# Shaping a minibinder against ribosomal protein bS20

The surface covered by the binder was a helical face of bS20, a protein of the small ribosomal subunit from Gammaproteobacteria. On this face, arginines and lysines lay among aliphatic side chains, a histidine and a glutamate.

Target sequence: MANTKQAKKRVRQAEKSRQHNASYRSMMRTYIKRVVTAIEAGKATEADTAYQVALPIIDRMATRGFIHKNKAARHKSRLLARIRKLSPAESEASAA

The starting design was a minibinder of 72 residues in three helices: GNELAEKLAEEAFEKLKEKKEEEGNMTKEEVRKLANEYIKEGKDYLKKNGYEKLEELFEILFDEKVDDLLNQ

Modelled complex:
């Protein structure tokens, strides 16, 4: 009986975190899919635009602990490399 | 294109969960090692079948599922 209060608190916090995590995961998936779809279509500008939106989402997911930081960094790097292969000159313009 | 990567990631994740349940209680480290093996297998399958472009999407989707399972 003594641990019931702590158990209730942990259950409530877990439920709140689950709903929050699901929202961020869904958003990350949506934008990652948009980047990959644009890359498959060879649309460098669209891929870059979607990637720029995805970057802060991926970073936020890693900062909040929803994904491992090393994996988040790897995913960002691999996606950028694929986008740059489509249009190297365009990636320089995007930096402006 | 994206559907194949999603199906493969879900299939690999189901296999991971089944193995975890069969072993009783795998540690997080053991689950991560097995997950890395499934990543290699899935990427090899995609490469052999001409879907190399989907390797990154597959890995991202699978990693998300594994991290969610381990509550990273």
């Amino acid at each position: 009986m003594a641990n019931t209060k702590q158990a209730k608190k942990r259950v409530r916090q877990a439920e709140k975190s689950r709903q929050h995590n699901a929202s961020y995961r869904s958003m990350m998936r949506t934008y990652i899919k948009r980047v990959v779809t644009a890359i498959e279509a060879g649309k460098a500008t669209e891929a870059d635009t979607a990637y720029q939106v995805a970057l802060p989402i991926i970073d936020r997911m890693a900062t909040r602990g929803f994904i491992h930081k090393n994996k988040a960094a790897r995913h960002k790097s691999r996606l950028l490399a694929r986008i740059r292969k489509l249009s190297p000159a365009e990636s320089e313009a995007s930096a402006a | 294109g994206n559907e194949l990567a999603e199906k493969l990631a879900e299939e690999a994740f189901e296999k991971l969960k089944e193995k975890k349940e069969e072993e009783g209680n795998m540690t997080k480290e053991e689950v991560r090692k097995l997950a890395n093996e499934y990543i290699k297998e899935g990427k090899d399958y995609l490469k052999k079948n001409g879907y190399e472009k989907l390797e990154e999407l597959f890995e991202i989707l699978f990693d998300e599922k594994v991290d969610d399972l381990l509550n990273q």

All structures and outcomes described here were computed rather than measured, with each design judged at its predicted interface. Every variant was made from, and compared with, the best design so far, called the parent sequence. Changes always refer to the binder.

## L61Y/D67T

The first variant replaced a leucine with tyrosine and an aspartate with threonine, both in helix 3. Neither old residue had assignable contacts, because the starting design could not be placed reliably on the target. With these changes made, the parent sequence was still predicted to be the better binder. The variant's placement was also uncertain, leaving the loss unexplained.

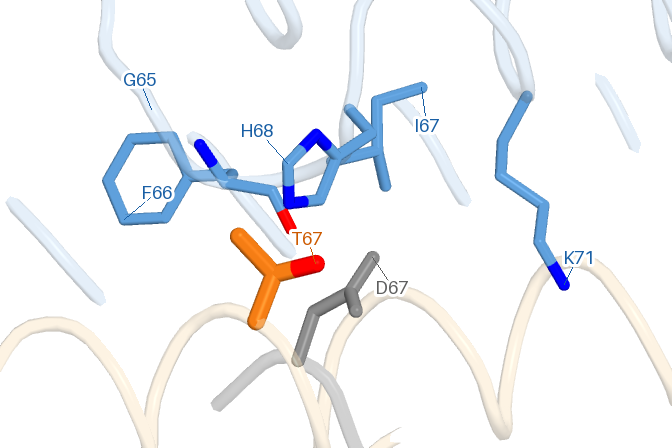
D67T is shown near target F66, H68 and K71, with the old side chain in gray, the new one in orange and target residues in blue. Each close-up shows one of several predicted models, with close polar atoms joined by dashes; only those that persist from model to model count as bonds in the text.

## E56D

This change shortened an acidic side chain in helix 3, whose partners were undefined, by one methylene group. Per the model, binding moved downward relative to the parent sequence. The charge was preserved, but no dependable binding mode emerged to show whether the shorter reach mattered.

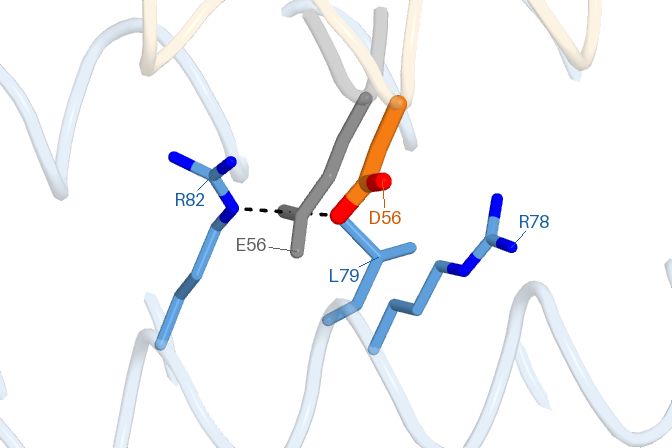
E56D is shown with target R78, L79 and R82.

## K43R/E56D/L57A

Here E56D was combined with a lysine-to-arginine change in helix 2 and the trimming of a helix 3 leucine to alanine. None of the old residues had established contacts. Predicted affinity for the target worsened. The complex remained ill defined, and the effects of the three changes could not be separated.

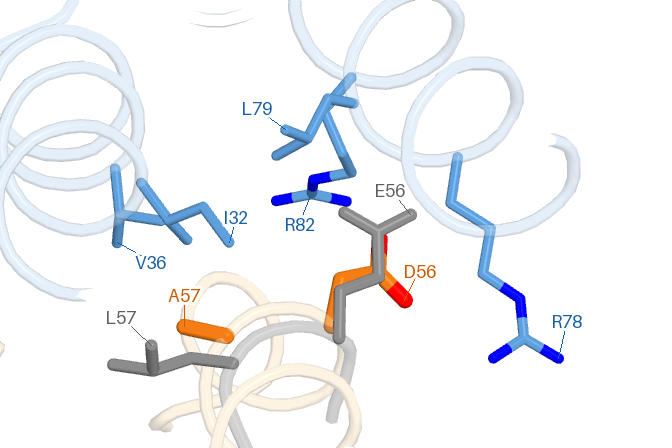
E56D and L57A are shown with target I32, V36, R78, L79 and R82.

## L54E/L57Y

Two helix 3 leucines, neither with known partners, became glutamate and tyrosine. When these changes were applied, contact with the target was expected to weaken. Leucine favors helices and often supports their packing, so a cost to the fold was conceivable, but there was no trustworthy interface to interpret.

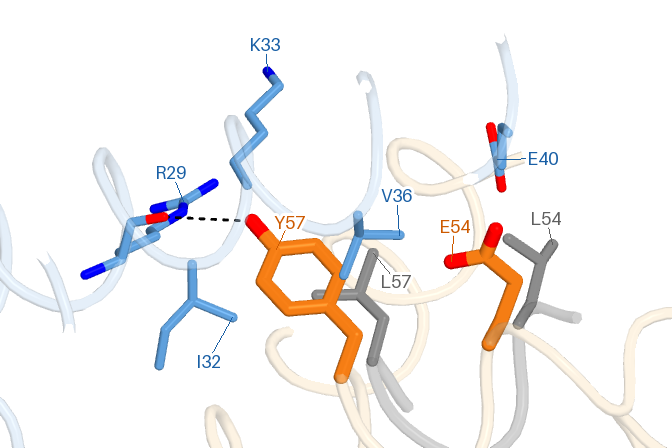
L54E and L57Y are shown with target I32, K33, V36 and E40.

## E6I/D68N/Q72S

This variant removed negative charges from helices 1 and 3 and shortened the terminal glutamine, all at positions without defined contacts. The prediction was that it would bind less avidly. Losing acids may have reduced attraction to the basic target, although its uncertain placement offered no direct evidence.

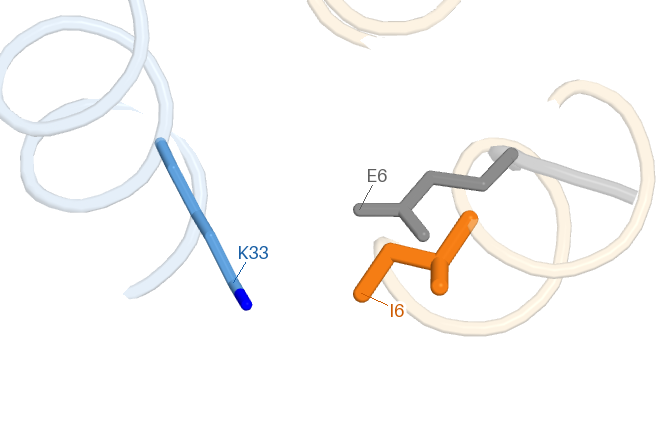
E6I is shown with target K33.

## K53Y

A helix 3 lysine, likewise without assignable contacts, became tyrosine. With this change in place, the parent sequence was predicted to be outperformed by a wide margin, and K53Y was carried forward.

The binder now took up a well-defined position, in which Y53 rested against target V36, I39 and E40 and hydrogen-bonded to E40. The gain belonged to this single change. Tyrosine probably suited the site because its ring could cover the aliphatic patch while its hydroxyl reached the neighboring carboxylate.

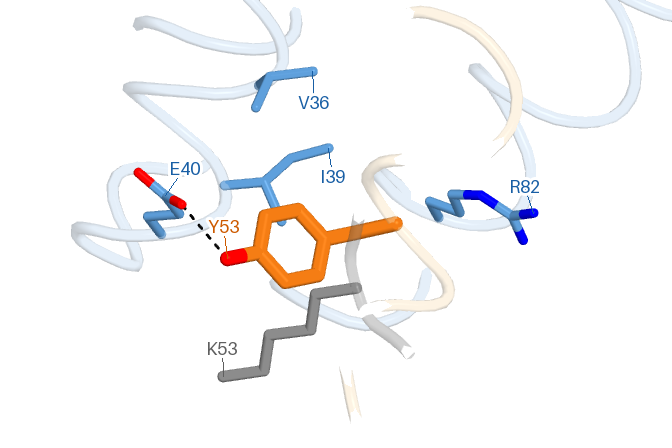
K53Y is shown with target V36, I39, E40 and R82.

## E55G/E56R/D67Q

Three acids in helix 3 were replaced. Binder E55 and D67 had formed salt bridges with target R82 and R25, respectively, while E56 had hydrogen-bonded to target H75 and lain against H75, R78 and L79. Modelled binding moved sharply downward, and the binder could no longer be placed reliably. Lost charge pairing, an arginine facing basic residues and a helix-weakening glycine were all plausible causes.

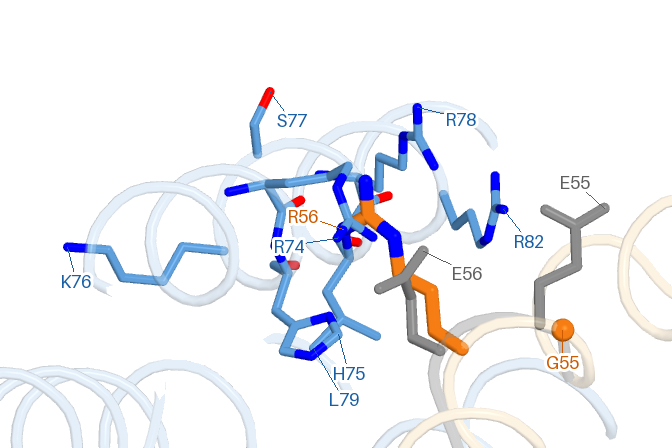
E55G and E56R are shown near target H75, R78, L79 and R82, with the variant laid onto the earlier design's pose.

## E6W/E56Y

Aromatic residues replaced E6 in helix 1, which had paired with target K33, and E56 in helix 3, which had met target H75, R78 and L79. Computed affinity worsened greatly. No dependable binding mode remained, suggesting that bulky neutral rings substituted poorly for an acid at one or both positions.

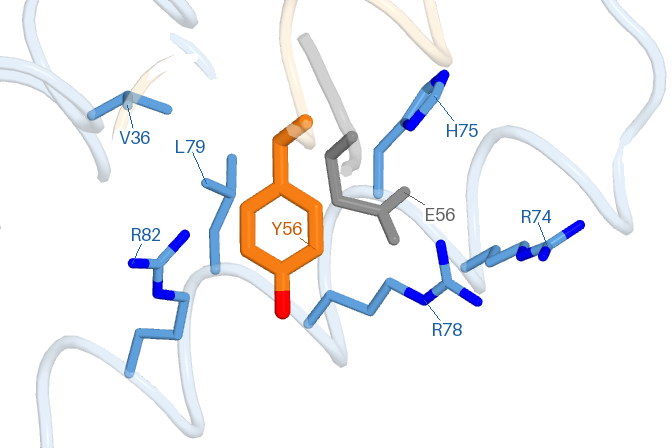
E56Y is shown with target H75, R78, L79 and R82.

## G1S/E56D/I60V

The N-terminal glycine, whose backbone had hydrogen-bonded to target E40, became serine. In helix 3, E56 was shortened beside target H75, R78 and L79, as was I60, which had touched target M28, I32 and H75. Once these changes were applied, contact with the target was expected to strengthen, and all three entered the parent sequence.

S1 and D56 kept their predecessors' contacts, whereas V60 now met target R29. Elsewhere, binder E52 settled against target R82, binder E55 gained a salt bridge to target R78, and binder E64 reached target R25. The smaller side chains may have let helix 3 seat differently. Since E56D alone had been unfavorable in the starting design, either its effect depended on context or its companions supplied the gain.

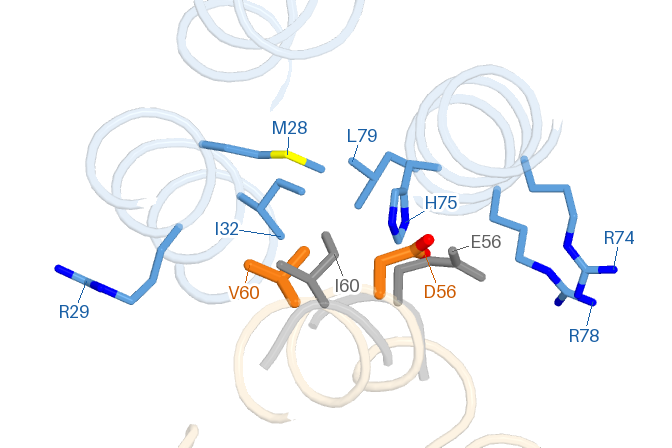
E56D and I60V are shown with target M28, R29, I32, H75, R78 and L79.

## E52W/E59Y/E64Q

These helix 3 glutamates had formed salt bridges with target R82, K71 and R29, respectively. With all three made neutral, the binder was predicted to bind far less avidly. Its placement became uncertain, consistent with a need for charge pairing along the helix, although the added aromatic bulk could also have interfered.

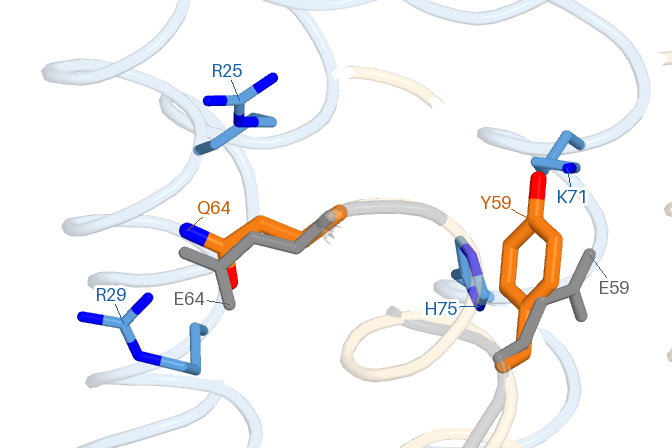
E59Y and E64Q are shown near target R25, R29, K71 and H75, with the variant superimposed on the earlier design's pose.

## S1D/Y53N/L57K

The backbone of the terminal S1 had bonded to target E40. In helix 3, Y53 had engaged target V36, I39, E40 and R82, and L57 had leaned on target I32, K33 and V36. With all three replaced, the parent sequence was predicted to be much the better binder. The variant lacked a well-defined position, probably because asparagine and lysine covered the nonpolar patch poorly. An aspartate near target E40 may have added repulsion.

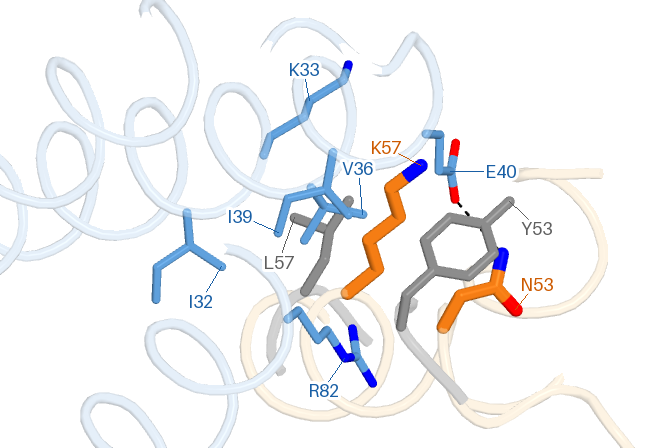
Y53N and L57K are shown with target I32, K33, V36, I39 and E40.

## S1A/Y53F/D56A

This variant stripped polar groups from the N-terminus and helix 3. The S1 backbone and Y53 had hydrogen-bonded to target E40, and D56 to target H75. Per the model, binding fell steeply.

A1 retained the backbone bond and lay against target E40. F53 touched target I39 and R82 but no longer V36 or E40, and A56 met target I32 and H75 without a hydrogen bond. Binder L54 and V60 gained contact with target V36 and M28, respectively, but binder E52 lost its hold on target R82 and binder E59 its packing against target K71. The new nonpolar contacts apparently could not replace the polar ones, though no single change was isolated.

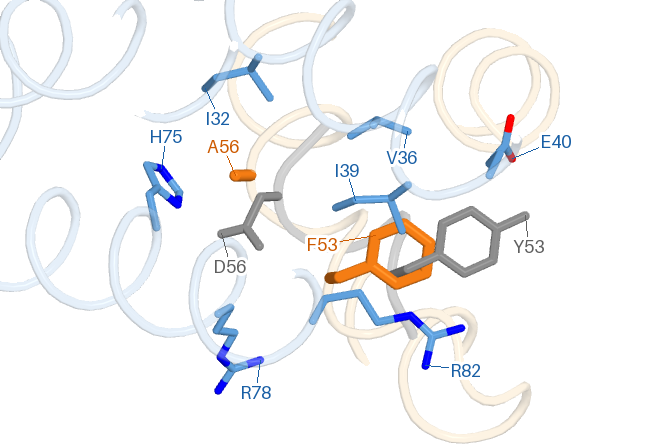
Y53F and D56A are shown with target I32, I39, E40, H75 and R82.

## D68V/N71I

Branched nonpolar residues replaced D68, which had formed a salt bridge from helix 3 to target R25, and N71, which had grazed target R18 from the terminal loop. Predicted affinity worsened. Both new side chains only brushed target R25, so a charge pair seemed to have been traded for very little packing.

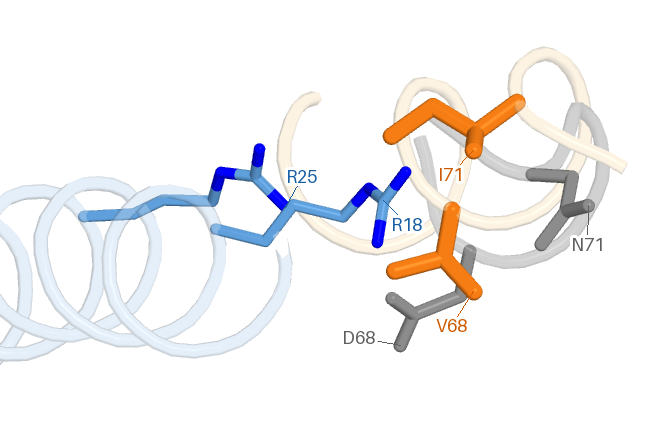
D68V and N71I are shown with target R18 and R25.

## N36E/K43M

Two helix 2 residues, neither in sustained contact with the target, became glutamate and methionine. When the pair was applied, the interaction was expected to strengthen, and both changes were retained.

Binder E36 formed a salt bridge with target K71 and M43 lightly touched target R78, while binder L57 lost contact with target I32. Adding an acid and removing a lysine probably both suited this basic region, but their contributions were not separated.

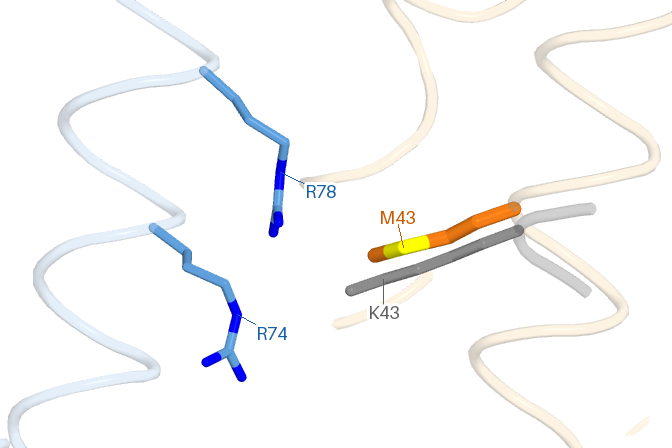
K43M is shown with target R74 and R78.

## N2A/L57Q/E59L

N2 in helix 1 had rested against target K33. In helix 3, L57 had touched target K33 and V36, while E59 had bridged to target K71 and R78 and lain against H75. With these three changed, the binder was expected to bind much less avidly. It could not be positioned reliably, perhaps because a polar residue now faced a nonpolar site and a nonpolar residue faced a charged one.

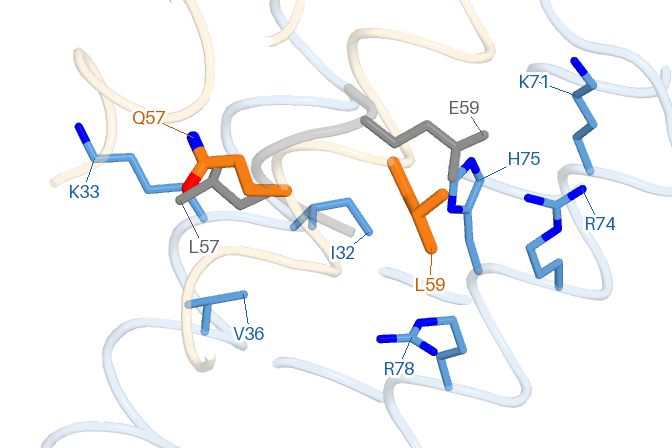
L57Q and E59L are shown with target K33, V36, K71, H75 and R78.

## N2V

Valine replaced the helix 1 asparagine that had lain against target K33. With this change, the parent sequence was predicted to be roughly matched as a binder, and it was left unchanged.

V2 kept that contact and added a backbone hydrogen bond to target E40. Binder L57 regained target I32, binder D63 paired with target R25, and the backbone of binder N71 bonded to target R18, while binder D67 lost its packing against R25. The contacts did not explain why these additions brought no clear gain.

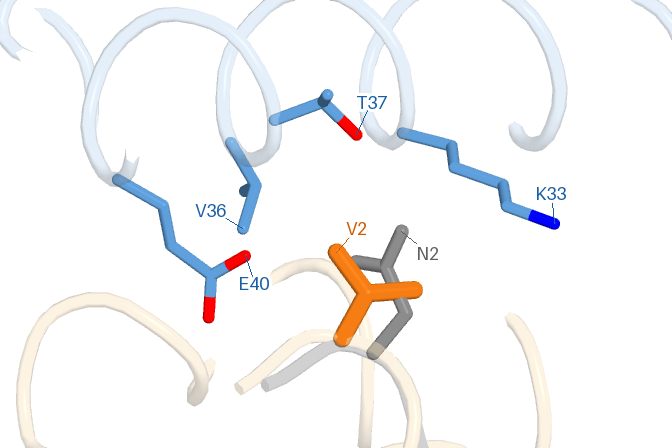
N2V is shown with target K33, V36, T37 and E40.

## The resulting design and the target's preferences

The best design overall carried G1S/N36E/K43M/K53Y/E56D/I60V. Its interface was modelled with confidence, and it was predicted to bind far better than the starting design.

Final sequence: SNELAEKLAEEAFEKLKEKKEEEGNMTKEEVRKLAEEYIKEGMDYLKKNGYEYLEDLFEVLFDEKVDDLLNQ

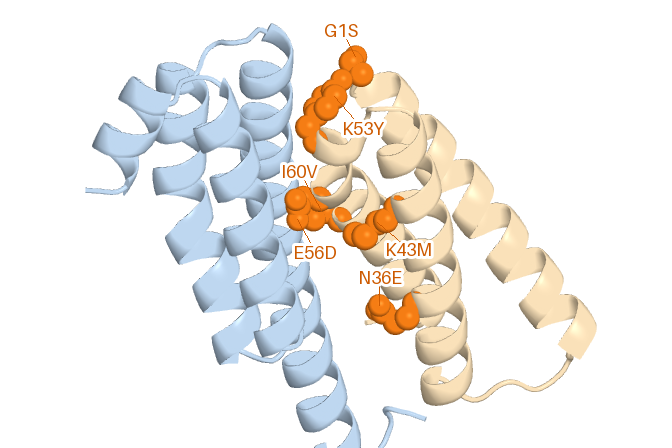
The whole final complex is shown with the target in pale blue, the binder in pale orange and the side chains that differ from the start as orange spheres.

The predictions favored an acidic helix with a small nonpolar anchor. The clearest preference was for tyrosine at binder position 53, covering target V36 and I39 and hydrogen-bonding to E40. Aliphatic residues continued this face, with L57 against target K33 and V36, and V60 and L61 against target R29.

Around the anchor, the favored design placed carboxylates opposite basic residues. Binder E52, E55, D56 and E59 engaged the target's R78 and R82 region, with D56 also bonding to target H75. Binder E36, E59 and D63 paired with target K71, while E64 and D67 met target R29 and R25, respectively. Position 2 tolerated either asparagine or valine.

Mostly on the evidence of combined changes, the predictions argued against neutralizing or reversing the interface acids, replacing Y53 even with phenylalanine, or putting polar residues at position 57. They favored keeping nonpolar surface over the target's aliphatic patch and negative charge along its basic surroundings.